Mutating a minibinder against a bacterial Zf-CGNR protein

Our binder covers a surface made mostly of loops, where tryptophans, prolines and leucines lie among charged side chains. That surface belongs to a bacterial Zf-CGNR multi-domain protein, and the binder is a three-helix miniprotein of 63 residues. Every structure, and every gain, loss or tie, is a computational estimate rather than a measurement.

Here is the target: MPWPPRFLFIAGRLSIDFALTGGEGERAQWERWHTPEDFADWARACPLLAVDVRVERLDLIDARELREALWWGAQAVLRGDTVSREIQHLLSRFAEQPNLVPVMRAGEMHWLDPTAAQVFSSVSRDAIELFGTGLRSRLRECRNPICGLLFVDLSRPGKRLWCTMRRCGNLNKIARYRTGHGIAESND

And here is the starting binder: SNKSPKEIHYIVLYYTQQIEQHYKSKGIDLSDEQLAEIFNENKKIYDKYGEEELEKYVLKIVQ

Predicted complex (target, then binder):
């Protein structure tokens, strides 16, 4: 039985989950969108979207362009730098398109005639809020160097320093990952 | 094929989150400590037996 594609949904924000699906350079090693159908599957599986959209090749090109902007925008935020003007313009162009439209049917939420452009608008609007408000201070990179995943700490204390697992956030246990080449010693 | 340590970490994380989602669907929110224990067990299975055996193990939990 085939499992679903290995999509991770860990960041707490739509824009960062979108950014974590792959990318250029070293990030190509974990690329999750090889075809337009992969992106459509991702959009359906994403808990913050759960949208059934038809995706064409040009849409995938747009998705990848947006993903690069989100990744480098997030990196600037993590460094305390200003997001570049180019990235700001790209996010604004996507966000100017119509948003996804929710409707209620039989007590359940659905999307009204969703399109890929509306998905990109929703993702970009999320990113503008994240990068452009006080929320930017809650963007984190997991301190486990093997992990390196990005997330937004939405906890009330604001004290999360790593992704969703205790093991990743325990700095005293990071020594098992310092070689980065495989099996660490088991605790038993 | 040979997978990098980061890719292996993400694979194990994926299966850990499948278990988390299964319990969430039953109204159970696992603690960070419980998730770490599940991750560690999944990692041990991956390291000793490979991904196919990890997949079978997780499937028995989530149906």
């Amino acid at each position: 039985m085939p499992w679903p594609p290995r999509f991770l949904f860990i960041a707490g924000r739509l824009s960062i989950d979108f950014a974590l699906t792959g990318g250029e350079g070293e990030r190509a090693q974990w690329e999750r969108w090889h075809t337009p159908e992969d992106f459509a599957d991702w959009a359906r599986a994403c808990p913050l979207l759960a949208v059934d959209v038809r995706v064409e090749r040009l849409d995938l090109i747009d998705a990848r362009e947006l993903r690069e902007a989100l990744w480098w925008g997030a990196q600037a935020v993590l460094r305390g730098d200003t997001v570049s003007r180019e990235i700001q313009h790209l996010l604004s162009r996507f966000a100017e398109q119509p948003n996804l439209v929710p409707v209620m049917r039989a007590g359940e939420m659905h999307w009204l005639d969703p399109t890929a452009a509306q998905v990109f608008s929703s993702v970009s609007r999320d990113a503008i809020e994240l990068f452009g408000t006080g929320l930017r201070s809650r963007l984190r990179e997991c301190r486990n160097p093997i992990c390196g995943l990005l997330f937004v700490d939405l906890s009330r204390p604001g004290k999360r320093l790593w992704c969703t697992m205790r093991r990743c956030g325990n700095l005293n246990k990071i020594a098992r990952y310092r070689t980065g080449h495989g099996i660490a010693e088991s605790n038993d | 094929s040979n997978k990098s340590p980061k890719e292996i970490h993400y694979i194990v994380l994926y299966y850990t989150q499948q278990i988390e989602q299964h319990y969430k669907s039953k109204g159970i929110d696992l603690s960070d400590e419980q998730l770490a224990e599940i991750f560690n067990e999944n990692k041990k299975i991956y390291d000793k037996y490979g991904e196919e055996e990890l997949e079978k193990y997780v499937l028995k939990i989530v149906q």

Helix 1 of the binder runs past the target's Ile146, Trp30 and Leu8, helix 3 meets its Trp3, and helix 2 reaches its Arg166. In each round we mutate the running best, beginning with this binder, and compare the variant with it.

Round 1. We begin with Glu55Ser in helix 3, where the glutamate rests against the target's Trp3. There is reason to expect that this makes binding stronger, so we carry it forward. Serine still touches Trp3, and a small, uncharged group probably sits more comfortably beside that ring.

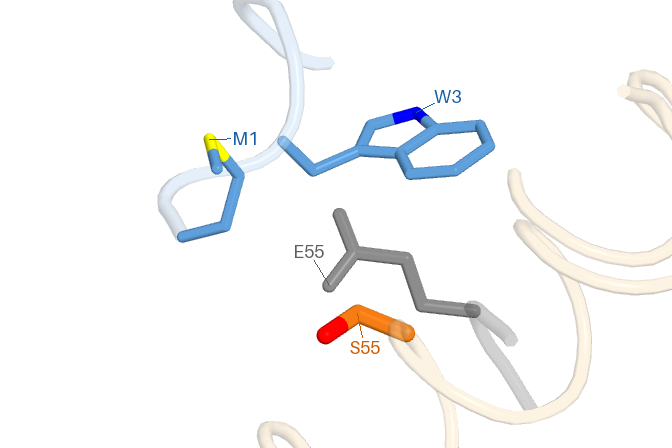
Glu55Ser beside the target's Met1 and Trp3, with the old side chain gray, the new one orange and target residues blue. Each close-up shows one of several predicted models, with close polar atoms joined by dashes; only those that persist from model to model count as bonds in the text.

Round 2. Tyr10Leu replaces a helix 1 tyrosine that lies among the target's Leu8, Trp30, Cys147 and Leu149 and hydrogen-bonds to the Cys147 backbone. The variant shows far poorer predicted binding, and we keep tyrosine. The binder can no longer be placed reliably, which suggests that a greasy side chain cannot stand in for a hydrogen-bonding ring.

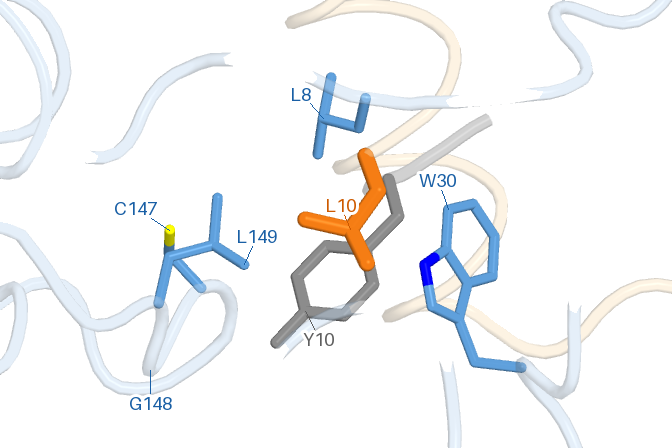
Tyr10Leu among the target's Leu8, Trp30, Cys147 and Leu149.

Round 3. In helix 2, Glu37Arg reverses the charge of a residue that forms a salt bridge with the target's Arg178. The modelled complex holds about as well as before, and the running best stands. Arginine finds no lasting partner, while the binder's Tyr14 and Gln17 gain contacts with the target's Pro5 and Phe7 respectively. Either the bridge is worth little or those gains offset it.

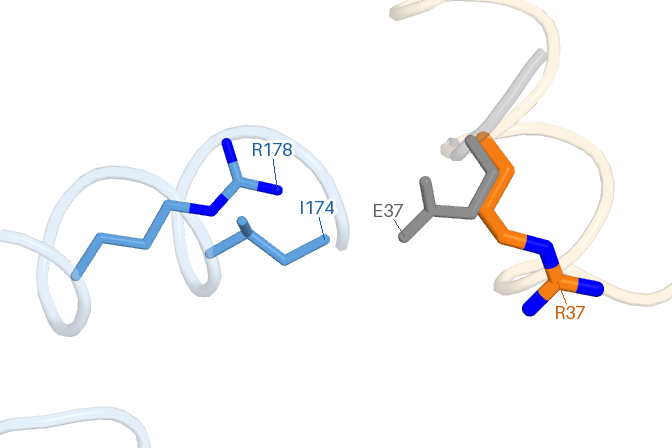
Glu37Arg near the target's Ile174 and Arg178.

Round 4. Back in helix 1, His9Leu changes a histidine that leans on the target's Ile146 and Cys147. We have reason to expect much weaker binding, so histidine stays. No trustworthy bound arrangement emerges; perhaps this loop needs the flat shape or polar nitrogens that leucine lacks.

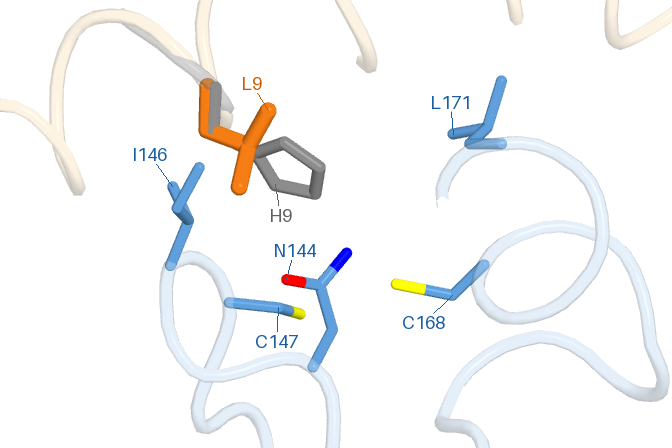
His9Leu laid onto the earlier design's pose, near the target's Asn144, Ile146 and Cys147.

Round 5. Ile11Leu moves just one branch of a helix 1 side chain that touches the target's Arg6 and Trp30. The variant shows far poorer computed binding, and we set it aside. Its position on the target is uncertain. Shape may matter, since the two residues are isomers, but the contacts do not explain so large a loss.

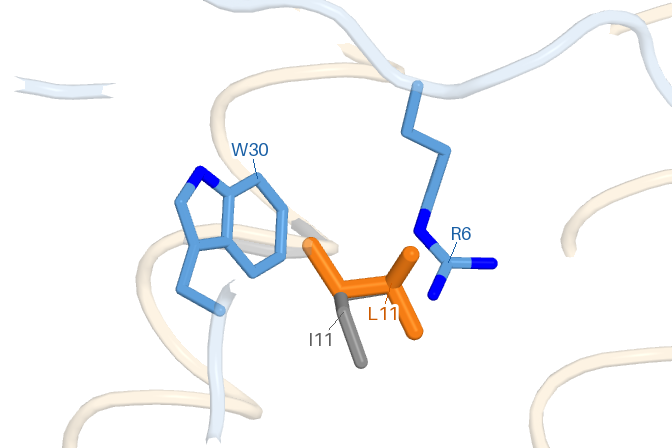
Ile11Leu laid onto the earlier design's pose, beside the target's Arg6 and Trp30.

Round 6. Leu59Thr alters one of the helix 3 residues gathered around the target's Trp3. Owing to this mutation, the complex is predicted to weaken greatly, and we retain leucine. There is no dependable model of the new contacts, but the shorter, more polar threonine would plausibly leave the tryptophan poorly covered.

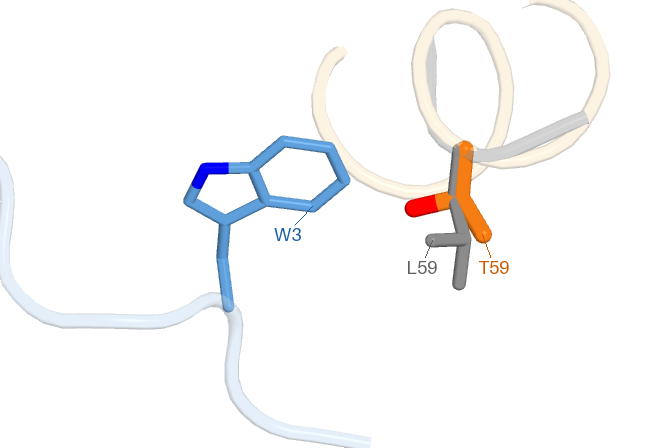
Leu59Thr laid onto the earlier design's pose, next to the target's Trp3.

Round 7. Glu7Tyr puts a ring on helix 1 where glutamate only grazes the target's Gln29 and Trp30. There is reason to expect weaker binding, so glutamate remains. Tyrosine does settle against Trp30, and the binder's Tyr14 and Gln18 gain contacts. However, its Tyr10 loses the target's Leu8, and its Ile11 and Glu51 lose the target's Arg6. The added bulk seems to disturb its neighbours.

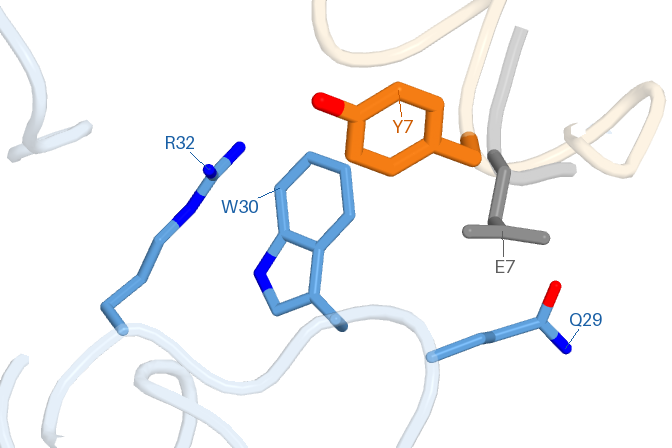
Glu7Tyr beside the target's Gln29, Trp30 and Arg32.

Round 8. Tyr14Leu removes a helix 1 ring that rests on the target's Arg6. The variant shows far better predicted binding and becomes the running best. Leucine fits along the target's Pro5, Arg6, Phe7 and Leu8. Meanwhile the binder's Lys6 gains a salt bridge to the target's Glu26, and the binder's Tyr10 trades the target's Cys147 for its Arg32 and Leu20 backbone. Although the binder's Ile11 loses Arg6, the smaller side chain probably lets the whole helix seat better.

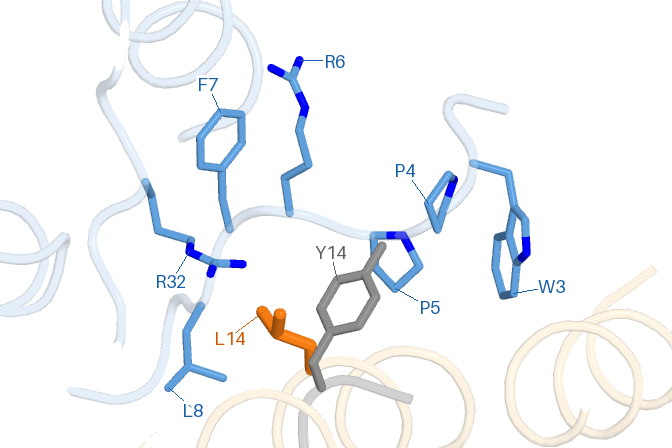
Tyr14Leu alongside the target's Pro5, Arg6, Phe7 and Leu8.

Round 9. Leu35Asp adds a charge to helix 2, where leucine has no consistent contact with the target. The complex is predicted to stay much as it was, and we do not adopt the mutation. Aspartate merely brushes the target's Arg166, apparently too lightly for the opposite charges to help.

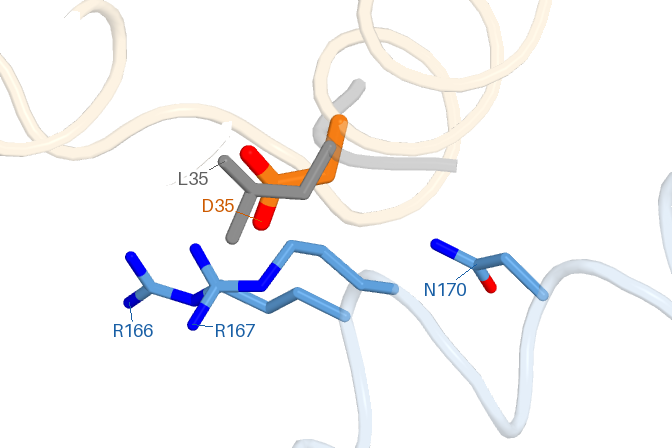
Leu35Asp near the target's Arg166, Arg167 and Asn170.

Round 10. Now Lys6Tyr and His9Val arrive together in helix 1. The lysine pairs with the target's Glu26 and touches its Trp30 and Ile146, while the histidine meets its Ile146 and Cys147. We can expect the pair to make binding much weaker, and we keep neither. The variant has no convincing placement. Losing histidine may hurt as in round 4, but this round cannot divide the blame.

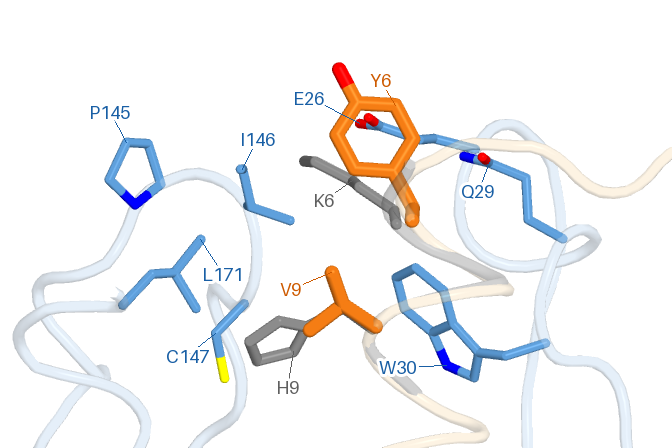
Lys6Tyr and His9Val laid onto the earlier design's pose, near the target's Glu26, Trp30, Ile146 and Cys147.

Round 11. Further along helix 1 we try Gln18Ala with Glu20Leu. The glutamine touches the target's Trp3 and Pro5, and the glutamate has no regular partner. This variant shows better predicted binding, and both mutations join the running best. Alanine keeps the Trp3 contact, leucine reaches the target's Trp162, and the binder's Tyr15 picks up the target's Pro4. Added nonpolar packing is a likely reason, though neither mutation can be credited alone.

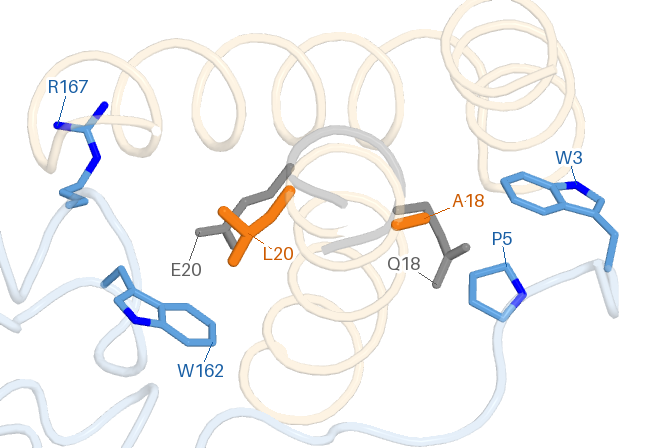
Gln18Ala and Glu20Leu with the target's Trp3, Pro5 and Trp162.

Round 12. We combine Glu7Tyr with Tyr15Ile, both in helix 1. The glutamate now touches the target's Gln29, and the old tyrosine spans its Trp3, Pro4 and Pro5. Owing to these mutations, the modelled complex weakens, so we drop them. The new tyrosine keeps Gln29, but isoleucine scarcely reaches Pro5, and the binder's Tyr10 loses the target's Arg32. Uncovering the prolines probably costs something, though Glu7Tyr was also unfavourable alone.

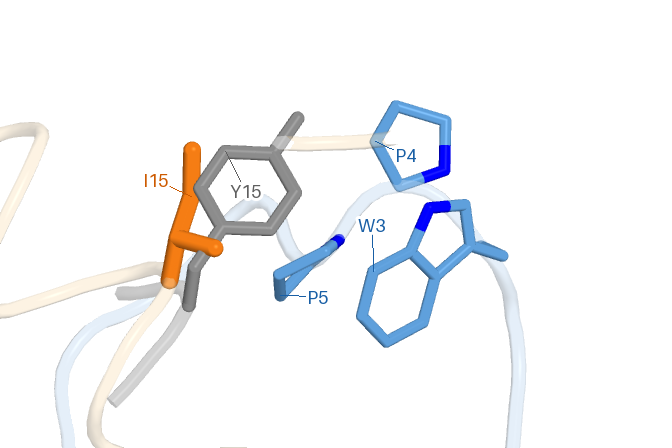
Tyr15Ile beside the target's Trp3, Pro4 and Pro5.

Round 13. Here is Lys6Tyr by itself. The lysine touches the target's Trp30 and Ile146, bridges to its Glu26 and hydrogen-bonds to its Pro145 backbone. There is reason to expect weaker binding, and lysine stays. Tyrosine holds on to Trp30 and Ile146 but forfeits both polar links, and the binder's Tyr10 loses the target's Leu149. A flexible, charged side chain seems better suited here.

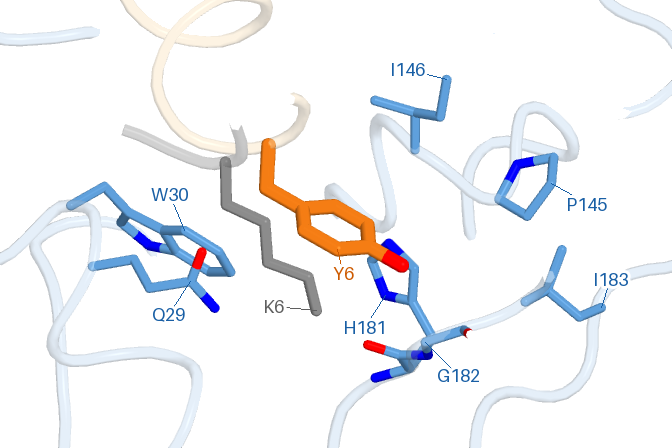
Lys6Tyr near the target's Trp30, Pro145 and Ile146.

Round 14. Pro5Met and Lys6Leu change the start of helix 1, replacing that same lysine and a proline that just skims the target's Ile146. The variant shows poorer computed binding and is not kept. Methionine now lies against Ile146, and leucine touches the target's Glu26, Trp30 and Ile146 without polar bonds. The binder shifts, its Thr16 meeting the target's Trp162 and its Tyr10 leaving the target's Leu149. This echoes round 13, but either mutation could contribute.

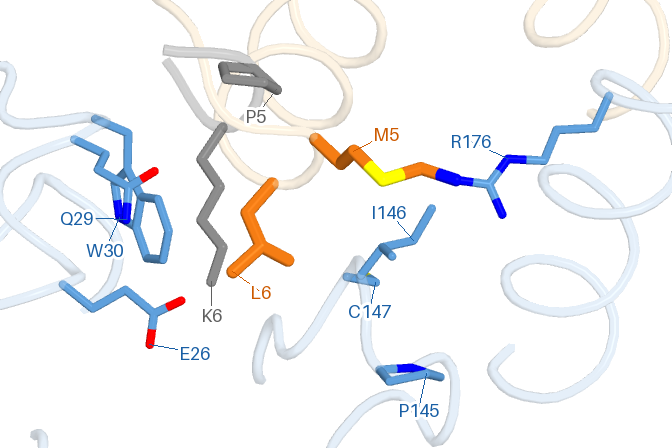
Pro5Met and Lys6Leu with the target's Glu26, Trp30, Pro145 and Ile146.

Round 15. Tyr10His revisits the helix 1 tyrosine, which now touches the target's Leu8, Trp30, Arg32 and Leu149 and hydrogen-bonds to its Leu20 backbone. The complex is predicted to hold about as before, so the running best stands. Histidine keeps that packing except for Arg32, and bonds instead to the target's Cys147 backbone. The binder's Ile11 and Leu14 gain Trp30, while its Lys6 loses the target's Glu26 and Trp30. A polar ring apparently supplies what leucine could not.

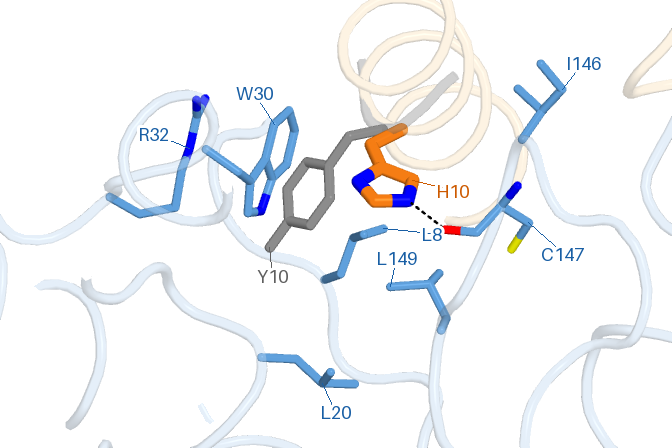
Tyr10His among the target's Leu8, Leu20, Trp30, Cys147 and Leu149.

The best design overall comes from round 11. It carries Tyr14Leu, Gln18Ala, Glu20Leu and Glu55Ser, and is predicted to bind far better than the start.

Its sequence is: SNKSPKEIHYIVLLYTQAILQHYKSKGIDLSDEQLAEIFNENKKIYDKYGEEELSKYVLKIVQ

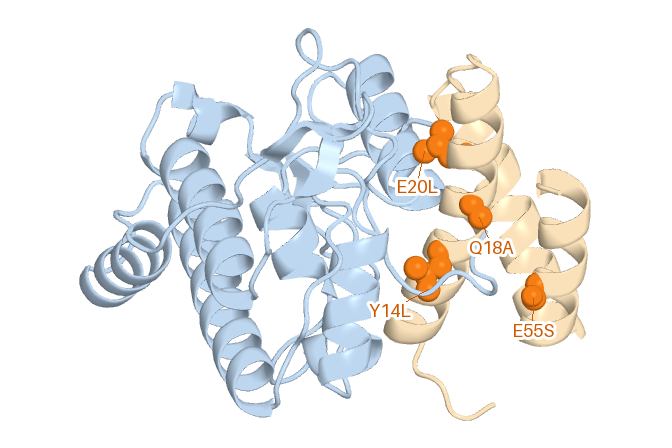
The whole final complex, with the target pale blue, the binder pale orange and side chains that differ from the start as orange spheres.

So what does this target want? On the binder's helix 1, the predictions favor lysine at 6, histidine at 9, a hydrogen-bonding ring at 10 and isoleucine at 11. They prefer leucine to tyrosine at 14, and support Tyr15 over the target's prolines, along with the binder's Ala18 and Leu20 as a pair. On helix 3, they favor a small serine at 55 and a nonpolar leucine at 59 against the target's Trp3. The helix 2 positions we tried appear to matter little. The predictions discourage tyrosine at 7, threonine at 59, and trading the polar groups at 6, 9 or 10 for plain hydrocarbon.